Interviewer: The target is an acetyltransferase from Actinomycetes, and the binder is a nanobody. The site mixes greasy patches with charged side chains and exposed loop backbone, so a binder has to fill the first without leaving the others unpaired. These are the sequences, each numbered sequentially from its first residue rather than by an antibody scheme.
Target: MGEQKERMLRGELYRDNDPELEAERERAQRLCDEFNRSEAGERAGREATLRALLGKFGEGSWIRPRFQCDYGYLIEIGTNSFLNFDAILLDCAPISIGNDVSIGPRCQLLTALHPMEDHELRRQRWETAAPIRIGNNVWFGGGVIVCPGVTVGDDTVVGAGSVVTRDLPPKVFAAGNPARVIREL
Starting nanobody: QVQLVESGGGSVQAGGSLRLSCAASGYTGIFLLVGWFRQAPGKEREGVAALSVLFGSTYYADSVKGRFTVSLDNAKNTVYLQMNSLKPEDTALYYCAASTEYGSGRLRAEQYQYWGQGTQVTVSA

Structure prediction before any mutation:
Amino acid sequence: MGEQKERMLRGELYRDNDPELEAERERAQRLCDEFNRSEAGERAGREATLRALLGKFGEGSWIRPRFQCDYGYLIEIGTNSFLNFDAILLDCAPISIGNDVSIGPRCQLLTALHPMEDHELRRQRWETAAPIRIGNNVWFGGGVIVCPGVTVGDDTVVGAGSVVTRDLPPKVFAAGNPARVIREL
Amino acid sequence: QVQLVESGGGSVQAGGSLRLSCAASGYTGIFLLVGWFRQAPGKEREGVAALSVLFGSTYYADSVKGRFTVSLDNAKNTVYLQMNSLKPEDTALYYCAASTEYGSGRLRAEQYQYWGQGTQVTVSA
């Protein structure tokens, strides 16, 4: 394991143009391309490709093409969870999705960060990432965006089109940009 | 130099319990998987339990599910295997292993690059 991969995995500043990281993203892209080319009804083939791509893909879970991610092995999905069309998971840090989760179409889980205040570090292409954790029995409406470092608690529902910039407690309905808790469930 | 050192082995009667420990030293990077393997005389080495370090997810061989628990203490760089309800069939040399890569075979020996020397567990009828 090279230095840049170690830094990325520790949540430290790293450079993604590192040859090891580039090769890992290329592998993930090939597997995503294979999955996205599959025909409807190729359930066994799709499942095999997802298990080769993802760090964990629990029993009964299902993803509809198209699907994109950076590395794949930094994504764990529990049992009986569903990702609808056009999910994008930028897994520069761990993304965990629990059991019985329903993710609407065009949702994005974005772990990547670039320096905001240090303009020179940003020019030099330094970046970091923060993990995303989605609890059990969560439902996202279509087009939900989750920002780096966010945890969404168990049994929470997020309204379509919301941008989740901070942790959400369990058992709430949240919506908006930025998402706010609307009511307890 | 990476070292994995197992401890906690010994002899116990059927139905008893043991806790194995594996201390890691000499590695400044990140392990992605840690696991326990065992080898009985005349048999091939088999995976027993594994843990994904970044996620905390655990994996078990069917023969030990519900009886064994793998855990990690990050502060001590130590992996544990709690073995309960031990059977004579659990008699083996137990190895700690670690990987710097993910793969689909979390209980497959080929997934792991670093190995300890093993600790003996003997379960009497």
């Amino acid at each position: 394991m090279g230095e840049q991969k170690e830094r990325m995995l520790r949540g430290e500043l790293y450079r993604d143009n590192d040859p090891e990281l580039e090769a890992e993203r290329e592998r993930a892209q090939r597997l995503c391309d294979e999955f996205n080319r599959s025909e409807a009804g190729e359930r066994a083939g799709r499942e095999a490709t997802l298990r080769a791509l993802l760090g964990k893909f629990g029993e009964g879970s299902w993803i509809r093409p198209r699907f994109q991610c950076d590395y794949g092995y930094l994504i764990e999905i529990g049992t009986n969870s569903f990702l609808n069309f056009d999910a994008i998971l930028l897994d520069c840090a761990p993304i965990s999705i629990g059991n019985d989760v329903s993710i609407g179409p065009r949702c994005q889980l974005l772990t990547a960060l670039h320096p905001m205040e240090d303009h020179e570090l940003r020019r030099q292409r330094w970046e970091t990432a923060a993990p995303i954790r989605i609890g059990n029995n969560v439902w996202f409406g279509g087009g939900v965006i989750v920002c780096p470092g966010v945890t969404v608690g168990d049994d929470t529902v997020v309204g379509a089109g919301s941008v989740v910039t901070r942790d959400l407690p369990p058992k709430v309905f949240a919506a908006g940009n930025p998402a706010r808790v609307i009511r307890e469930l | 130099q990476v070292q994995l050192v197992e401890s906690g082995g010994g002899s116990v009667q059927a139905g008893g319990s043991l806790r194995l420990s594996c201390a890691a030293s000499g590695y400044t990077g990140i392990f992605l998987l840690v696991g326990w393997f065992r080898q009985a005389p005349g048999k091939e080495r088999e995976g027993v339990a594994a843990l994904s370090v970044l996620f905390g997810s655990t994996y078990y061989a069917d023969s030990v599910k519900g009886r064994f628990t793998v855990s990690l203490d990050n502060a001590k760089n130590t992996v544990y295997l709690q073995m309960n309800s031990l059977k004579p069939e659990d008699t083996a040399l137990y190895y700690c292993a670690a990987s710097t890569e993910y793969g689909s075979g979390r209980l497959r020996a080929e997934q792991y690059q670093y190995w300890g020397q093993g600790t003996q567990v003997t379960v009497s009828a």

Interviewer: How does the starting nanobody handle that?

Designer: By dividing the work. In CDR1, Ile30 packs on the target's Leu9 and Arg10, and Leu32 on its Met1. In CDR2, Phe55 covers Leu74, Ile75, Glu76, Pro94 and Ser96, while Ser52 and Ser57 hydrogen-bond to Glu76. CDR3 adds Tyr102 against Tyr73 and Arg106 at the Gly55 loop. All of this, structures and outcomes alike, is computed; nothing here has been measured.

Interviewer: Round one, then. Leu32 rests on the target's Met1. Quick sanity check on L32W: gain, loss, or wash?

Designer: Loss, and a large one in the predictions, so the starting design remains the parent. The model finds no dependable placement for Trp32, so there are no new contacts to read. Perhaps the bulky aromatic simply doesn't fit where leucine does.

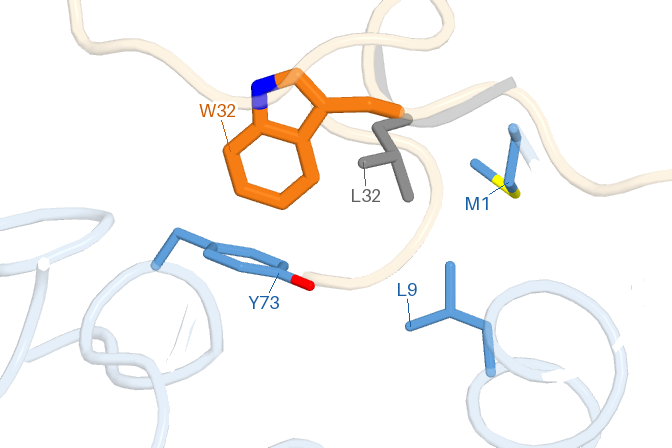
Close-up of L32W laid onto the parent's pose, with the old side chain gray, the new one orange and the target's Met1, Leu9 and Tyr73 blue. Throughout, dashed lines are the polar contacts of just the one model drawn; some don't hold up in repeat predictions, and the text doesn't count them.

Interviewer: Round two pairs G29D with Y102N. Gly29 makes only slight contact with the target's Glu6 and Arg10; Tyr102 packs on Tyr73. In what direction, if any, would the pair move binding to the target?

Designer: Sharply downward, by prediction, and the parent stays. Neither Asp29 nor Asn102 gets a trustworthy position at the interface. With two substitutions made together, this round can't say which one does the harm.

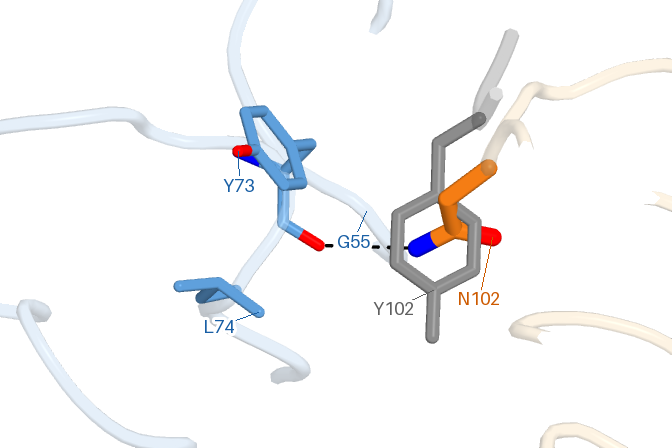
Close-up of Y102N, from the round that also carries G29D, with the target's Gly55, Tyr73 and Leu74.

Interviewer: Round three is L54A with Y59R. Leu54 packs on the target's Pro94, and Tyr59 lightly touches Lys56 and Glu76. Does that make the binder stickier to the target?

Designer: No, far less sticky, according to the model. The parent is unchanged, and the new residues have no reliable contacts. Alanine offers Pro94 less greasy surface, and Arg59 brings positive charge near Lys56. Either could contribute, but the pair doesn't separate them.

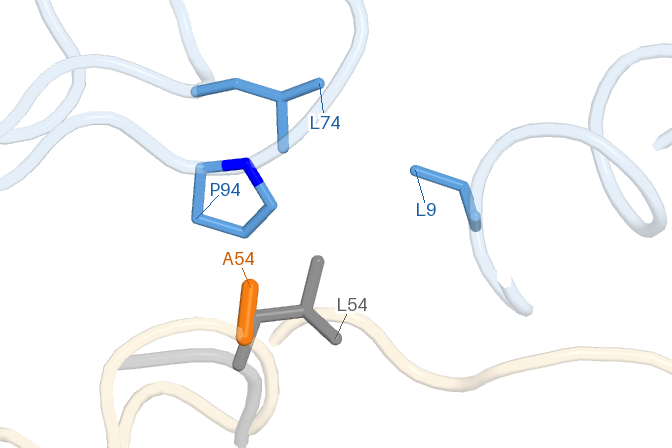
Close-up of L54A, from the round that also carries Y59R, with the target's Leu9, Leu74 and Pro94.

Interviewer: Round four: L32P plus S52G. That replaces the leucine on Met1 and the serine hydrogen-bonded to the target's Glu76. Gain, loss, or wash?

Designer: A heavy predicted loss; the parent holds. The complex no longer settles into a convincing arrangement. Glycine has no side chain to bond Glu76, and proline is smaller and stiffer than leucine, so both are plausible culprits.

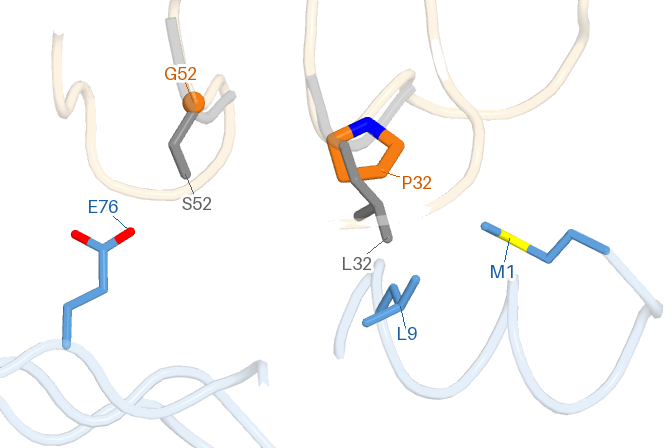
Close-up of L32P and S52G laid onto the parent's pose, with the target's Met1, Leu9 and Glu76.

Interviewer: Round five changes Ser57, another hydrogen-bond partner of Glu76, and Tyr102, which lies on Tyr73. The substitutions are S57R and Y102D. Which way does binding go?

Designer: Well down, in the prediction, so nothing carries forward. Arg57 might look like a good charge match for Glu76, yet no confident contact appears. Asp102 adds a negative charge in a region that already has Glu76, which may hurt, though the two effects stay tangled.

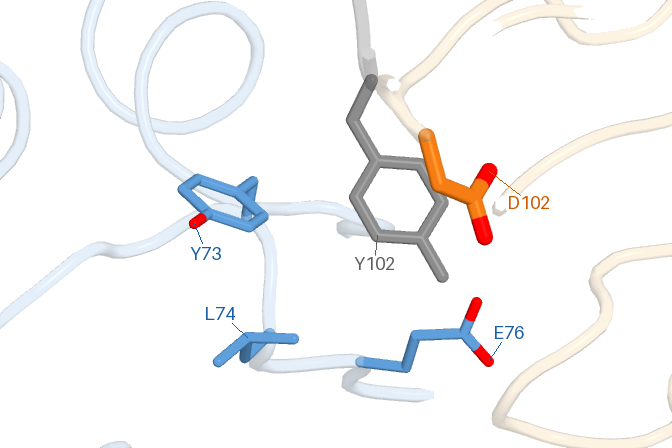
Close-up of Y102D, from the round that also carries S57R, with the target's Tyr73, Leu74 and Glu76.

Interviewer: Round six takes G29D alone. Gly29 only grazes Glu6 and Arg10. Does the aspartate make this binder stickier?

Designer: No, much less sticky, as modelled, and the parent stands. Asp29 has no position worth trusting. Its charge could suit Arg10 but clash with Glu6, and the contacts don't settle why the loss is so large.

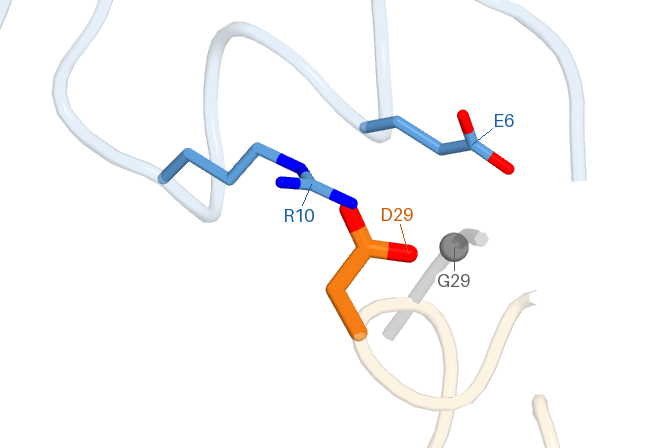
Close-up of G29D laid onto the parent's pose, with the target's Glu6 and Arg10.

Interviewer: Round seven is R106P. Arg106's side chain hydrogen-bonds to the backbone of the target's Gly55. Quick sanity check: gain, loss, or wash?

Designer: A wash; predicted binding is about the same, and the parent is kept. Pro106 has no lasting contact with the target, and the hydrogen bond is gone. That suggests the bond contributes little in this parent.

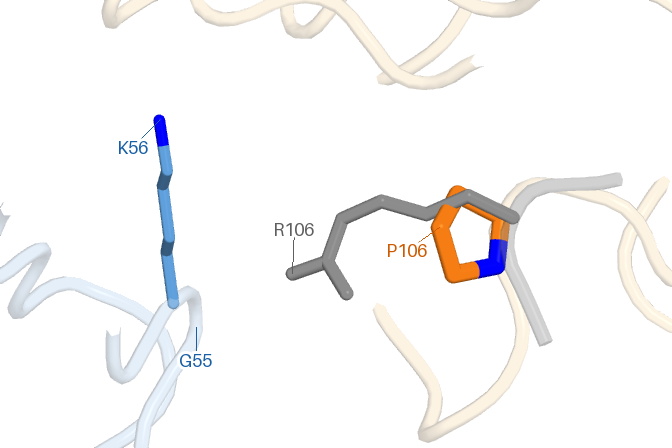
Close-up of R106P, with the target's Gly55 and Lys56.

Interviewer: Round eight combines G29L and S52D. Gly29 sits lightly by Glu6 and Arg10, and Ser52 hydrogen-bonds to Glu76. In what direction does binding move?

Designer: Downward by a wide margin, the model expects. The parent survives again, with no clear contacts for either newcomer. Asp52 would set one negative charge near another at Glu76, a likely problem, but Leu29 may share the blame.

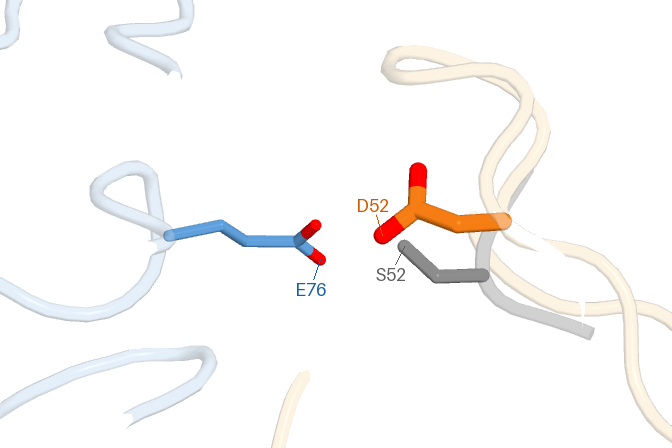
Close-up of S52D, from the round that also carries G29L, with the target's Glu76.

Interviewer: Round nine, L54V, is a gentle trim of the leucine on Pro94. Is the result stickier?

Designer: No, far less sticky by prediction, and the parent stays put. Val54 is still greasy, yet the model can't place it with confidence. The likely reading is that valine is too short to replace leucine here.

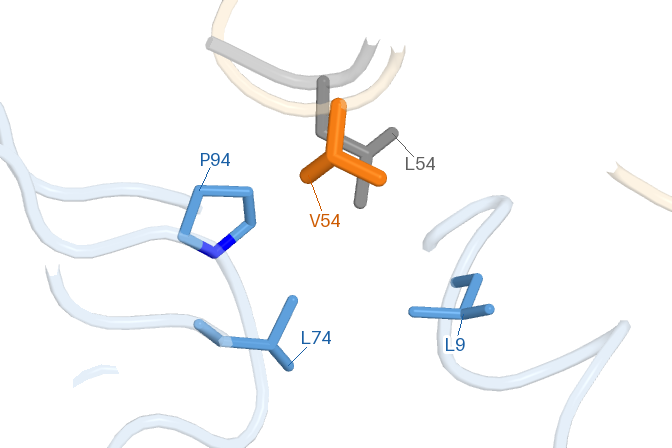
Close-up of L54V, with the target's Leu9, Leu74 and Pro94.

Interviewer: Round ten is S57G, which removes the side chain that hydrogen-bonds to Glu76. Gain, loss, or wash?

Designer: Loss, again a large one on the computed ranking, and the parent is retained. No dependable contact remains at Gly57. With no hydroxyl, glycine can't replace serine's bond to Glu76, which probably matters.

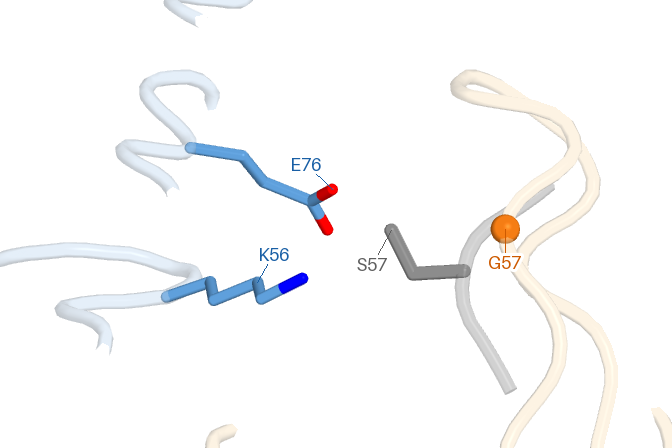
Close-up of S57G, with the target's Lys56 and Glu76.

Interviewer: Round eleven goes the other way in size at Leu54, the residue on Pro94: L54F. Up, down, or no movement?

Designer: Down, and steeply, in the predictions; the parent doesn't change. Phe54 finds no credible seat. Since the smaller valine fails too, this spot seems closely matched to leucine's size.

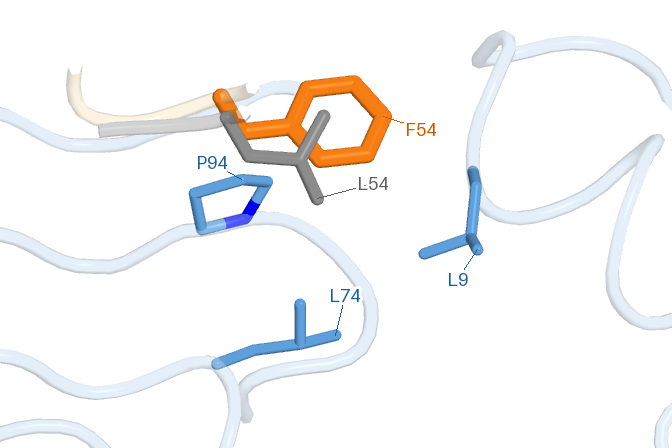
Close-up of L54F, with the target's Leu9, Leu74 and Pro94.

Interviewer: Round twelve brings S104N and R106K together. Ser104 has no steady contact with the target; Arg106 bonds to Gly55's backbone. Does the pair make the binder stickier?

Designer: Yes, stickier, by a plain predicted margin, and this version becomes the new parent. Asn104 now makes light contact with Arg51 and Ala52, while Lys106 keeps the hydrogen bond to Gly55's backbone. Asparagine's longer polar side chain may help, but the credit can't be divided.

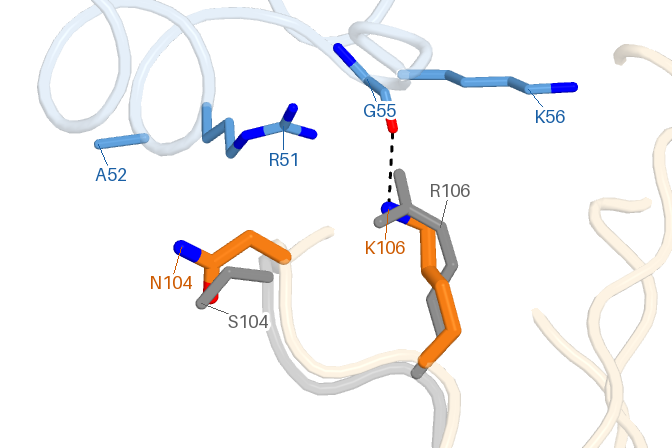
Close-up of S104N and R106K, with the target's Arg51, Ala52, Gly55 and Lys56.

Interviewer: Round thirteen puts G29D into that new parent, where Gly29 again just brushes Glu6 and Arg10. Quick check: gain, loss, or wash?

Designer: Loss, as large as before in predicted terms, so the round-twelve design stays. Asp29 still has no reliable pose. The new CDR3 doesn't rescue it, and the contacts still don't explain why.

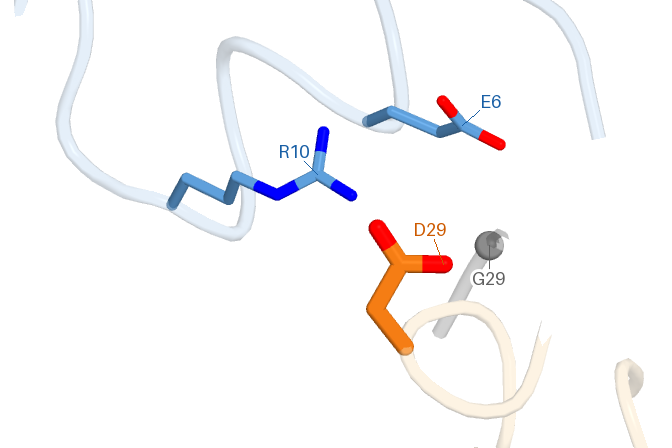
Close-up of G29D laid onto the new parent's pose, with the target's Glu6 and Arg10.

Interviewer: Round fourteen is L32Y, at the leucine on Met1. Which direction?

Designer: Strongly downward, the model predicts, and the parent remains. Tyr32 has no settled contacts. Like tryptophan, it is a larger aromatic, and the position appears to prefer leucine's compact, greasy shape.

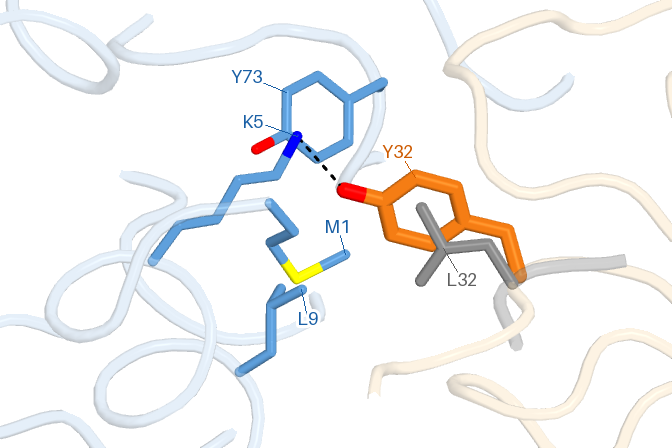
Close-up of L32Y, with the target's Met1, Lys5, Leu9 and Tyr73.

Interviewer: Round fifteen is F55I. Phe55 spans Leu74, Ile75, Glu76, Pro94 and Ser96. Stickier with isoleucine?

Designer: No, much less sticky in the prediction; the parent is untouched. Ile55 is greasy too, but the model gives it no firm placement. It has no flat ring and less surface, probably too little to cover so wide a patch.

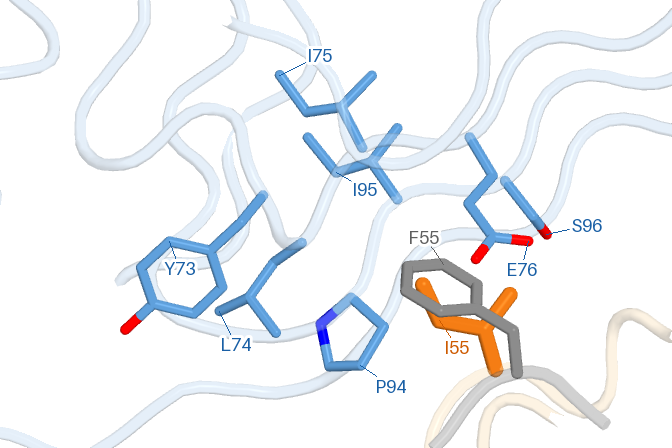
Close-up of F55I, with the target's Tyr73, Leu74, Ile75, Glu76, Pro94, Ile95 and Ser96.

Interviewer: Round sixteen is Y102N by itself, replacing the tyrosine on Tyr73. Gain, loss, or wash?

Designer: Gain, and a large one by prediction, so it is carried forward. Asn102 packs on Gly55 and hydrogen-bonds to both Tyr73's backbone and Glu76. Elsewhere, Leu32 shifts from Met1 to Tyr73, Tyr59 packs on Lys56, and Asn104 packs on Arg51. A small, polar, uncharged side chain seems to suit this spot better than a bulky ring.

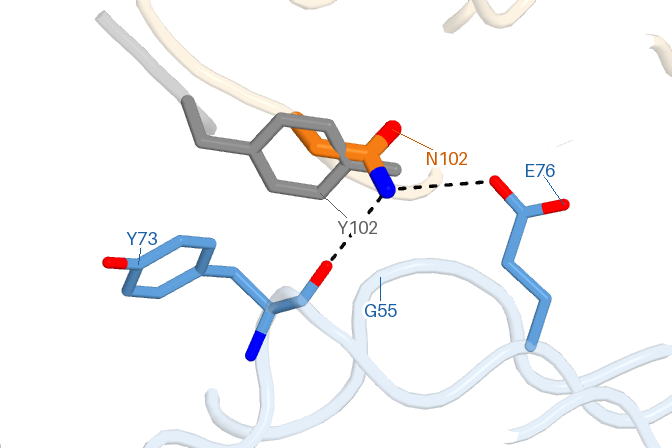
Close-up of Y102N, with the target's Gly55, Tyr73 and Glu76.

Interviewer: So which design ends up on top?

Designer: That last one, carrying Y102N, S104N and R106K. It is predicted to bind far better than the start, with a confident modelled interface. Lys106 also forms a salt bridge with Glu76, and Asn104 bonds to the backbone of Arg51, Leu54, Gly55 and Phe57.
Best design: QVQLVESGGGSVQAGGSLRLSCAASGYTGIFLLVGWFRQAPGKEREGVAALSVLFGSTYYADSVKGRFTVSLDNAKNTVYLQMNSLKPEDTALYYCAASTENGNGKLRAEQYQYWGQGTQVTVSA

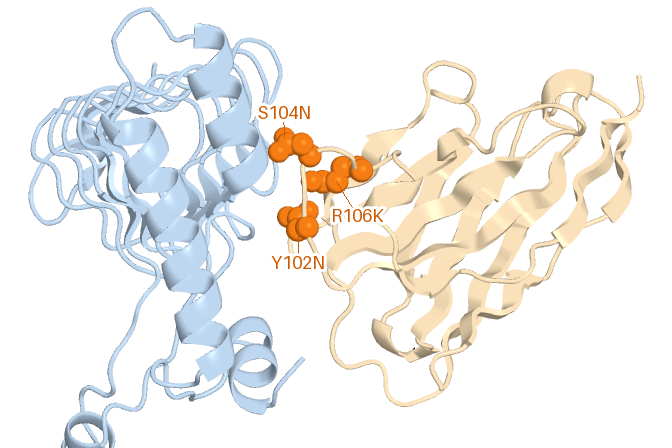
The whole final complex, target pale blue and binder pale orange, with the side chains that differ from the start as orange spheres.

Interviewer: What does this target want from a binder?

Designer: The predictions favor a greasy core of exact size. Leu54 on Pro94 should stay leucine, since valine and phenylalanine each fail alone. Phe55 needs its broad aromatic ring. Leu32 tolerates neither tryptophan nor tyrosine.

Around Glu76 they favor small hydrogen-bonding side chains. Ser57 is supported by the glycine result; Ser52 probably is too, though it changes only alongside other residues. Extra acids there look risky, but both tests of that are paired.

At the Gly55 loop, asparagine at 102 is the clearest gain. Asn104 and Lys106 help as a pair, with their shares unknown. Gly29 is best left alone: aspartate fails there in both parents, for reasons the contacts don't show.